# A nanobody at the signature motif of a GGDEF domain

The glutamate that supplies the E in GGDEF lay on a strand just beyond the motif's glycine-rich loop, at a site flanked by helices. The target was a GGDEF domain-containing protein from Bacillaceae, and the binder was a nanobody (VHH). Every structure and outcome described here was computed, not measured.

Target sequence: YATPVYDQEGLIAIQGVLRDISEKVELQQRLEYKVTHDALTNVYNRGFFESQLDYFNWKRDVPVAVLICDVDELKLVNDHFGHRVGDSLIRETAKLLNSTVIENGIVARIGGDEFAVIFINTELLHIEKYLTDLRKEIDLFNSVSRPYRVKISVGYAYSPSSLGKMDALFVEADKKMYEEKIGKRKLVEL

Starting nanobody: EVQLVESGGGLVQPGGSLRLSCAASGFTSSGFGMAWFRQAPGKEREGVSGINLIDGSTYYADSVKGRFTISSDNAKNTVYLQMNSLRPEDTAVYYCARGLPSHHKWGDAEYYNYWGKGTLVTVSS

This is the structural model for those sequences.
């Protein structure tokens, strides 16, 4: 019944069918969202991130970058101010990563204090611009007095071809992130 | 389907040695990190040793450094844990795990998606 029904029972039947279909679609969309997104931050979750690594590793060849980001001093914030404040730090970090939008960027939380970004069909200059914009947004966020500051360590790796490369890109990005993290410790301690 | 099967557990006297094996089978499209975790009765699961299959980097908990050695045989899809100078406090169920841990998260169980069923190691006189 694509046309309007001339009596109540016909109209109710058309509405009933459309409502029933709409409810199934909404339920399926809610389930898909929960399976693919991190509950604390609403960015993608680890499972979705891994599925995207696999997809670009095996199914589609594009220029790609992987960025790994670690939230500095989360344990100290949790120990000093409690887990509610630590959760706020994680949420705000996720907002900053996600709000510095790249049209084809996939932002995911992959661990308690770790995030990753996959940049699809991209160039090295786009990654560098993302990082420049992100640092500006972090500086703006930190210009307001809070119990914590957002501090991150970041590494990334780029390849003009994704097929067979995604695990190696992850490992390279992670190494660069950790080198940045270790460099900060050496400067502070002495 | 990825399966991880541990073997090599058993009863050993203090100061003795055991070698654990973890055989991986099935296709995995993500998972360059493998690690051994252990859980003693009444305690939380803890990371023991890890290895990055891409670059060969190895990691150890402070409590086992110098006594345990992790290695891999990529041709056999098998990871080993050589445990020497065993102590009663090493008594636990040892689990093999595979996932995508970052460098400094090698010992964090949430980074591992695939787990074996465990093998019991008992160190007792």
């Amino acid at each position: 019944y694509a046309t309007p029904v001339y009596d109540q029972e016909g109209l109710i039947a058309i509405q009933g069918v459309l409502r029933d279909i709409s409810e199934k679609v909404e339920l399926q969309q809610r389930l898909e969202y929960k399976v693919t997104h991190d509950a604390l931050t609403n960015v993608y979750n680890r499972g979705f991130f891994e599925s995207q690594l696999d997809y670009f590793n095996w199914k589609r060849d594009v220029p790609v970058a992987v960025l790994i980001c670690d939230v500095d001093e989360l344990k100290l914030v949790n120990d000093h101010f409690g887990h509610r404040v630590g959760d706020s730090l994680i949420r705000e970090t996720a907002k900053l990563l996600n709000s510095t939008v790249i049209e084809n960027g996939i932002v995911a939380r992959i661990g308690g204090d770790e995030f990753a970004v996959i940049f699809i069909n991209t160039e090295l200059l786009h990654i560098e611009k993302y990082l420049t914009d992100l640092r500006k947004e972090i500086d703006l966020f930190n210009s307001v007095s809070r119990p914590y500051r957002v501090k991150i360590s970041v590494g990334y790796a780029y390849s003009p071809s994704s097929l067979g490369k995604m695990d190696a890109l992850f490992v390279e990005a992670d190494k660069k992130m950790y080198e940045e993290k270790i460099g900060k410790r050496k400067l502070v301690e002495l | 389907e990825v399966q991880l099967v541990e073997s090599g557990g058993g009863l050993v006297q203090p100061g003795g040695s055991l070698r654990l094996s973890c055989a991986a089978s099935g296709f995995t499209s993500s998972g360059f990190g493998m690690a051994w975790f252990r859980q003693a009765p009444g305690k939380e699961r803890e990371g023991v040793s890890g290895i990055n299959l891409i670059d060969g980097s190895t990691y150890y908990a402070d409590s086992v450094k110098g006594r345990f050695t992790i290695s891999s045989d990529n041709a056999k899809n098998t990871v080993y844990l050589q445990m020497n100078s065993l102590r009663p406090e090493d008594t636990a169920v040892y689990y093999c795990a595979r996932g995508l841990p970052s460098h400094h998260k090698w010992g964090d169980a949430e980074y591992y998606n695939y787990w074996g069923k465990g093998t019991l190691v008992t160190v007792s006189s």

Residues are numbered sequentially along each chain, not by an antibody scheme. In the starting model, CDR3 reached target Glu114 and its neighbours, while CDR1 and CDR2 rested against the helices. Each mutant was made from the current lead, the best design up to that point, and compared with it.

## p.Asn52Ser

Incorporating p.Asn52Ser in CDR2 was predicted to reduce affinity. Asn52 had only grazed target Val171, yet the serine mutant could not be placed reliably on the target. So faint a contact did not explain the loss, although the asparagine may have helped shape its own loop. The starting design remained the lead.

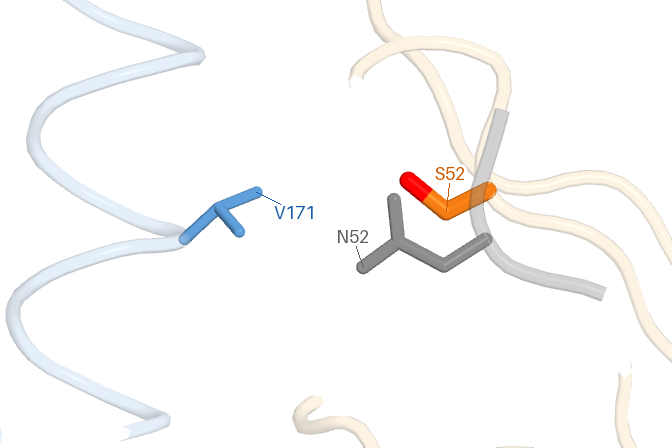
The p.Asn52Ser swap near target Val171, with the old side chain in gray, the new one in orange and the target residue in blue. The close-ups each come from a single predicted structure, whose polar contacts are dashed; the discussion ignores those that don't recur across predictions.

## p.Asn52Tyr

With p.Asn52Tyr, the modelled complex stayed about as strong as before. The tyrosine brushed target Asp174 instead of Val171. Nearby, binder Ile54 gained contact with target Ala168 and binder Leu100 with target Phe170, while binder Phe32 lost target Val171. The position apparently had room for a ring but little use for one, and the swap was not kept.

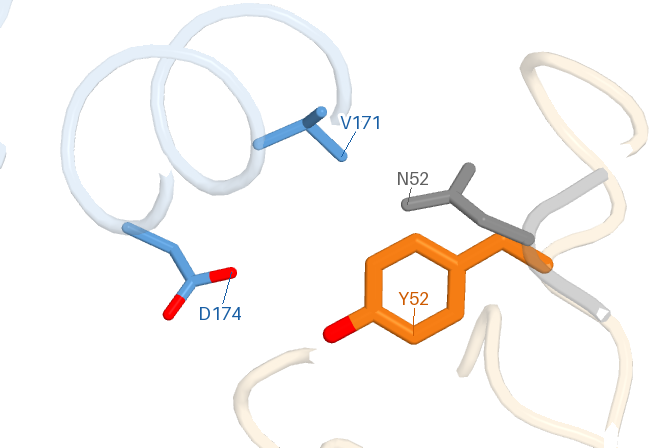
The p.Asn52Tyr swap beside target Val171 and Asp174.

## p.Glu110Asn

Checked in silico, p.Glu110Asn in CDR3 looked like a downgrade. The glutamate had lain against target Gly111 and hydrogen-bonded to the backbone of Gly112, whereas the asparagine merely skimmed target Arg46. Glycines leave a loop's backbone accessible, and the shorter, neutral side chain was probably less able to reach and engage it. Glu110 stayed.

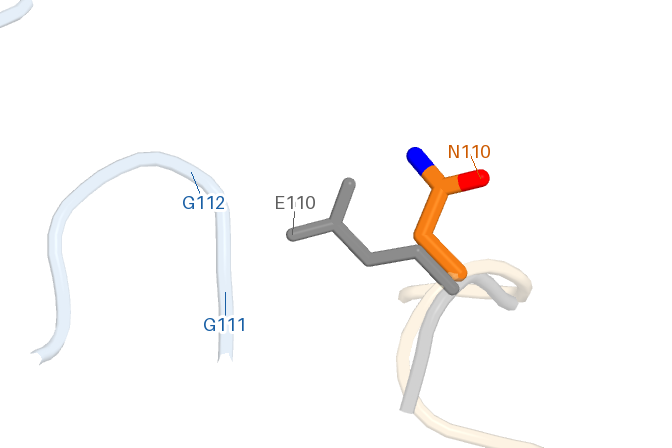
The p.Glu110Asn swap at target Gly111 and Gly112.

## p.Tyr111Trp

Against this target, p.Tyr111Trp in CDR3 was computed to be unfavorable. Tyr111 had nestled among target Arg46, Ile110, Gly111 and Glu114, hydrogen-bonding to the glutamate. Tryptophan kept much of that packing and reached target Phe170, but made no such bond. Binder Ser102 also lost its bond to Glu114, and binder Phe32 parted from target Phe170 and Val171. Extra hydrophobic surface seemed a poor exchange for polar partners at the carboxylate, and the lead was unchanged.

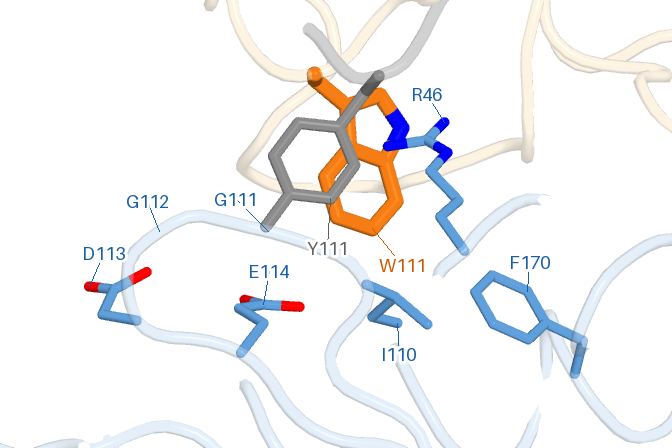
The p.Tyr111Trp swap among target Arg46, Ile110, Glu114 and Phe170.

## p.Asn113Ser

Incorporating p.Asn113Ser in CDR3 was predicted to boost affinity. Both asparagine and serine hydrogen-bonded to Glu50 on a target helix. Elsewhere, the bond from binder His104 to target Asp70 disappeared, as did that from the backbone of binder Tyr111 to target Arg46. The contacts thus gave no clear reason for the gain, though a compact hydroxyl may have served Glu50 with less strain. This mutant became the current lead.

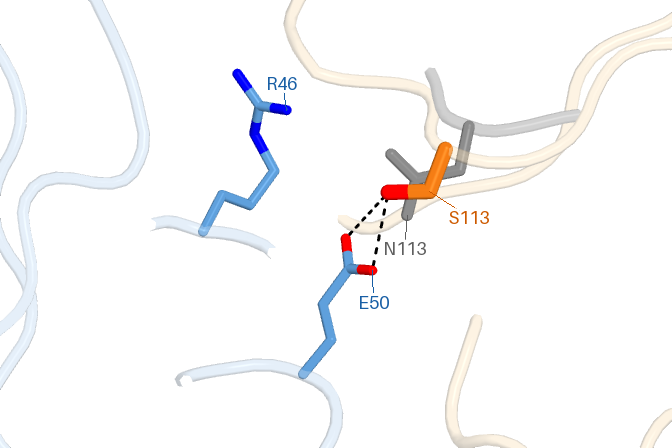
The p.Asn113Ser swap beside target Arg46 and Glu50.

## p.Tyr111His

Owing to p.Tyr111His, the modelled complex weakened. In the current lead, the tyrosine touched target Gly111 and Glu114 and hydrogen-bonded to the latter. Histidine engaged target Arg46 instead, through packing and hydrogen bonds, while binder Glu110 lost its backbone bond to that arginine. The smaller ring probably could not span the distance to Glu114. The swap was dropped.

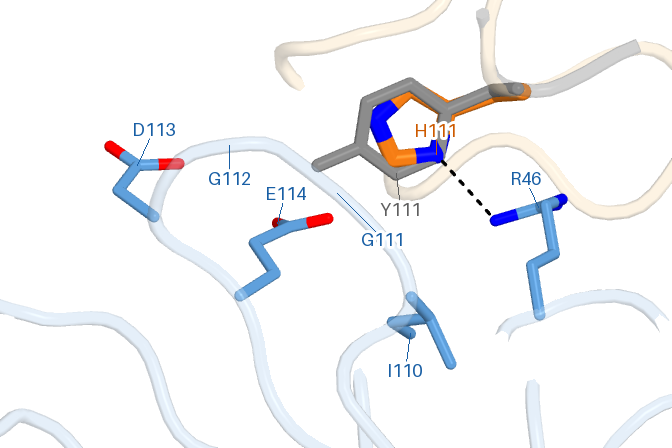
The p.Tyr111His swap with target Arg46 and the stretch from Ile110 to Glu114.

## p.Tyr111Arg

Examined in silico, p.Tyr111Arg looked like a wash. Arginine replaced the tyrosine's hydrogen bond to target Glu114 with a salt bridge. Binder Leu100 gained packing against target Arg46, Ile110 and Phe170, but binder Phe32 lost target Phe170 and Val171, and binder Ser102 lost its bond to Glu114.

Those same losses had accompanied tryptophan, which fared worse. The comparison suggested that a direct polar link from position 111 to Glu114 mattered more than an aromatic ring. The current lead kept its tyrosine.

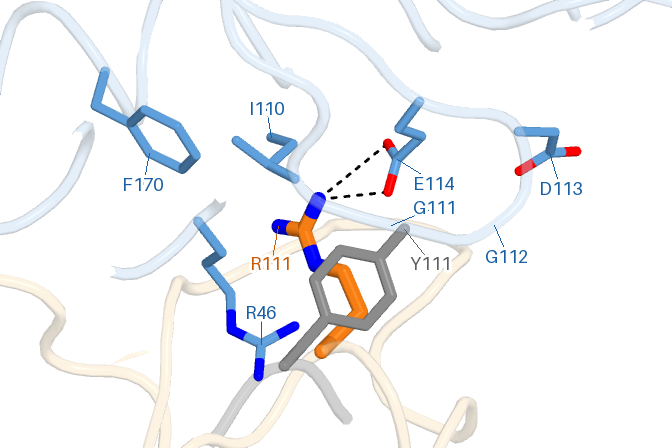
The p.Tyr111Arg swap among target Arg46, Ile110, Glu114 and Phe170.

## p.Ser29Phe

The predicted effect of p.Ser29Phe in CDR1 was unfavorable. In the current lead, Ser29 made only glancing contact with target Asp54 and Trp58. Phenylalanine found no firmer hold, lying loosely by target Asp54 and Asp167, and binder Ser30 lost its backbone hydrogen bond to Asp54. A bulky nonpolar ring near these carboxylates may have displaced the loop for no return. Ser29 was retained.

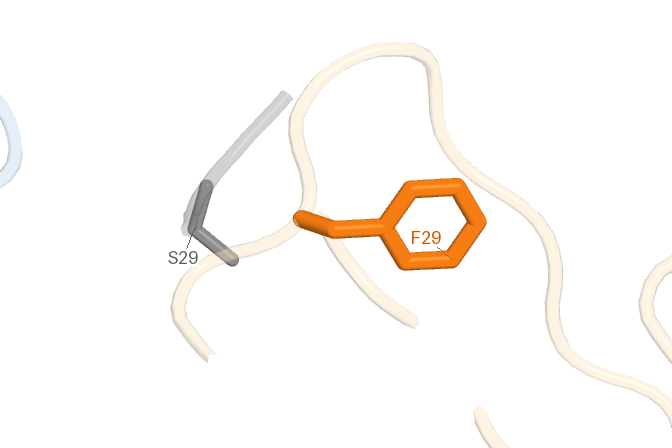
The p.Ser29Phe swap, with the old binder laid onto the new pose and no target residue near enough to be drawn.

## p.His103Arg

Incorporating p.His103Arg in CDR3 raised the predicted affinity. Histidine had rested on target Tyr178, its backbone hydrogen-bonded to target Asp174. Arginine preserved both interactions, added a salt bridge to Asp174 and lay along target Lys175. The bond from binder His104 to target Asp70 also returned. A long, cationic side chain seemed well matched to this helix, pairing its tip with the acid while its stem provided packing. Arg103 joined Ser113 in the current lead.

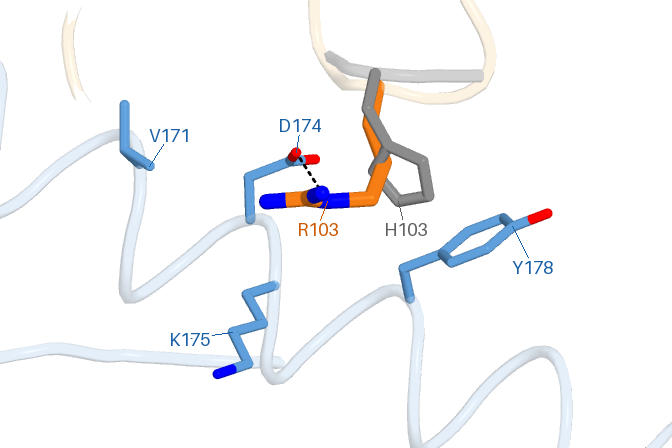
The p.His103Arg swap beside target Val171, Asp174, Lys175 and Tyr178.

## p.Tyr111Glu

Owing to p.Tyr111Glu, the complex was predicted to weaken. The glutamate formed a salt bridge and a backbone hydrogen bond with target Arg46, but gave up the tyrosine's packing and put a negative charge close to target Glu114. Binder Glu110 also lost its bond to target Gly112. As with histidine, engaging Arg46 apparently failed to make up for losing the link to Glu114, and here repulsion probably added to the cost. The swap was discarded.

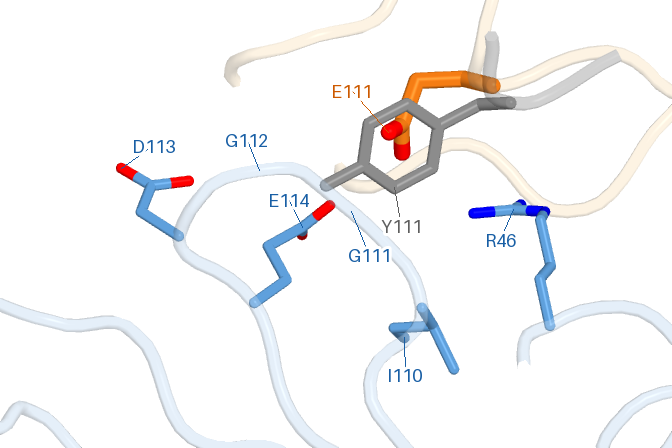
The p.Tyr111Glu swap with target Arg46 and the stretch from Ile110 to Glu114.

## p.Leu100Phe

Checked computationally, p.Leu100Phe in CDR3 looked like neither an upgrade nor a downgrade. Leucine had leaned on target Glu50, and phenylalanine kept that contact while extending to target Leu53. Meanwhile, a backbone hydrogen bond from binder Thr28 to target Trp58 was lost. Gain and loss may have cancelled, and the current lead retained Leu100.

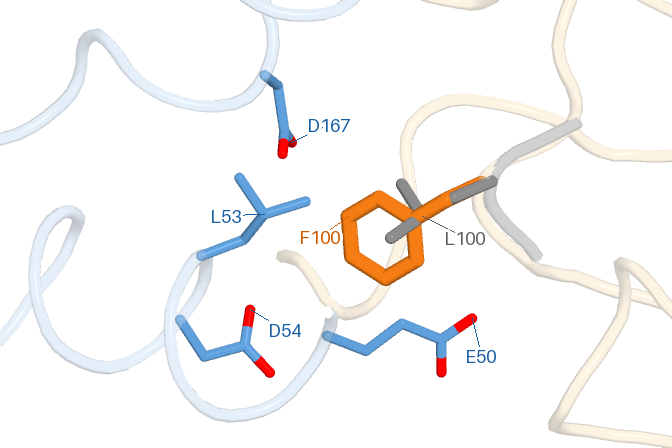
The p.Leu100Phe swap near target Glu50, Leu53, Asp54 and Asp167.

## p.Ser30Asn

For binding to the target, p.Ser30Asn in CDR1 was computed to be unfavorable. Serine had bridged two target helices, hydrogen-bonding to Asp54 and Asp167 through its hydroxyl and to Asp54 through its backbone. Asparagine scarcely reached Asp54. In CDR3, binder His104 and Glu110 also lost their bonds to target Asp70 and Gly112, respectively. The space between the aspartates seemed to suit a small hydroxyl better than a longer amide, and Ser30 stayed.

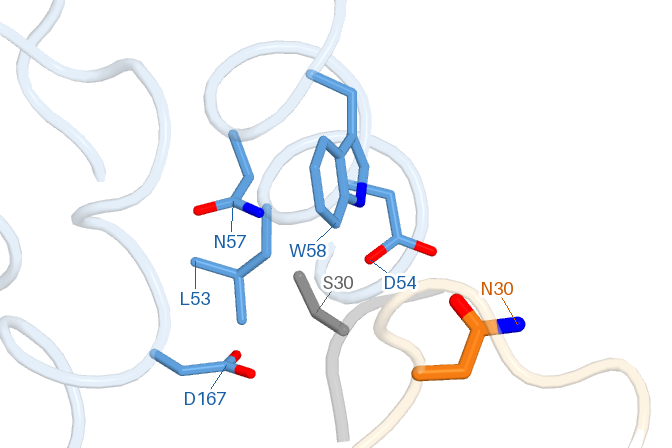
The p.Ser30Asn swap among target Leu53, Asp54, Asn57, Trp58 and Asp167.

## p.Ser102Thr

Incorporating p.Ser102Thr in CDR3 was predicted to increase affinity. Threonine kept the serine's hydrogen bond to target Glu114 and added packing against Glu114, Phe170 and Asp174. Binder His104 switched its hydrogen bond from target Asp70 to Glu114, while binder Glu110 lost its bond to target Gly112 and binder Tyr111 its packing against Glu114.

The added methyl group probably filled a small space without sacrificing the hydroxyl's role. Thr102 was carried forward with Arg103 and Ser113.

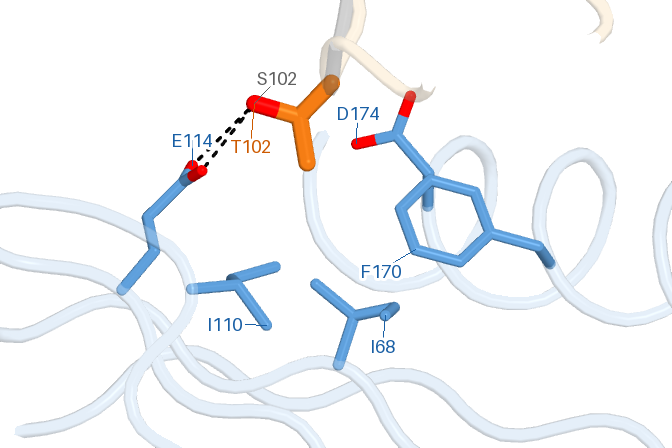
The p.Ser102Thr swap among target Ile68, Ile110, Glu114, Phe170 and Asp174.

## p.Ile54Trp

Owing to p.Ile54Trp in CDR2, the modelled complex weakened greatly. Isoleucine had sat against target Asp167 and Val171, whereas tryptophan met Asp167 and Ala168. Binder Phe32 lost target Phe170 and Val171, and binder Thr102 lost its bond to target Glu114. New packing by binder Leu100 against target Arg46, Phe49 and Ile110 did not compensate.

The large indole may have shifted the nanobody on the helix, although similar rearrangements in other mutants had cost less, so the contacts did not fully explain the size of the drop. The current lead was unchanged.

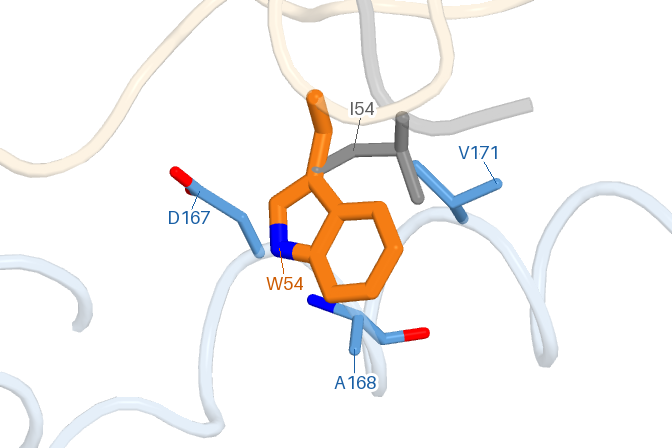
The p.Ile54Trp swap beside target Asp167, Ala168 and Val171.

## p.Arg103Trp

At this interface, p.Arg103Trp in CDR3 was predicted to be unfavorable. The backbone bond to target Asp174 survived, but the salt bridge and the contact with target Tyr178 did not. Binder Gly31 also lost its backbone bond to target Asp167, against some gains by binder Leu100 and Glu110. Both histidine and tryptophan had fared worse than arginine here, suggesting that charge and flexible reach counted for more than a ring. Arg103 was kept.

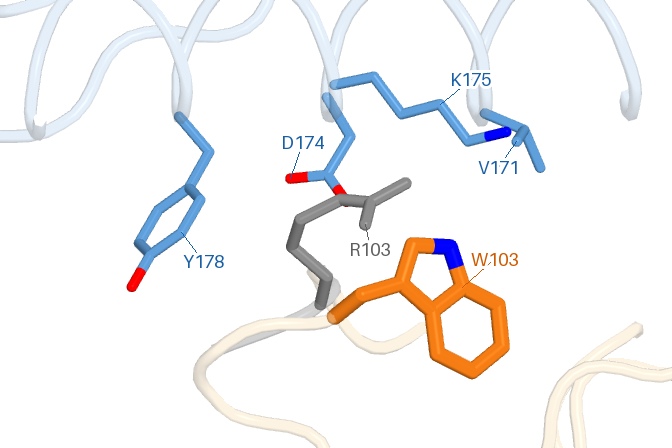
The p.Arg103Trp swap beside target Val171, Asp174, Lys175 and Tyr178.

## p.Ser102Thr/p.His103Arg/p.Asn113Ser

The best design overall carried p.Ser102Thr/p.His103Arg/p.Asn113Ser, all in CDR3. It was predicted to be a far better binder than the starting nanobody, and its interface was modelled with confidence.

Final nanobody: EVQLVESGGGLVQPGGSLRLSCAASGFTSSGFGMAWFRQAPGKEREGVSGINLIDGSTYYADSVKGRFTISSDNAKNTVYLQMNSLRPEDTAVYYCARGLPTRHKWGDAEYYSYWGKGTLVTVSS

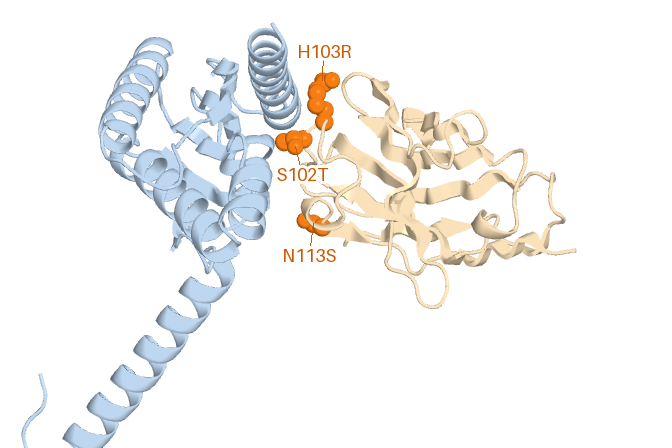
The whole final complex, with the target in pale blue, the binder in pale orange and the side chains that differ from the start as orange spheres.

## What the predictions favored

The predictions favored a binder that supplied well-fitted partners for the target's carboxylates. At the centre, target Glu114 took hydrogen bonds from binder Thr102, His104 and Tyr111, while binder Lys105 paired with target Asp113. Binder position 102 did best with a hydroxyl and a little added bulk. Position 111 appeared to need a donor long enough to reach Glu114, either tyrosine or arginine.

On the helices, the models preferred arginine at binder position 103, facing target Asp174 and Tyr178. They favored serine over asparagine both at position 113, facing target Glu50, and at position 30, between target Asp54 and Asp167. Binder Phe32 and Ile54 covered the patch around target Phe170 and Val171, and glutamate outperformed asparagine at binder position 110, beside the glycine loop.

The predictions argued against an acid or a ring that missed the bond to Glu114 at binder position 111, and against shortening Asn52 to serine. Added aromatic bulk never helped: it was tolerated at binder positions 52 and 100, unfavorable at 29, 103 and 111, and most costly at 54.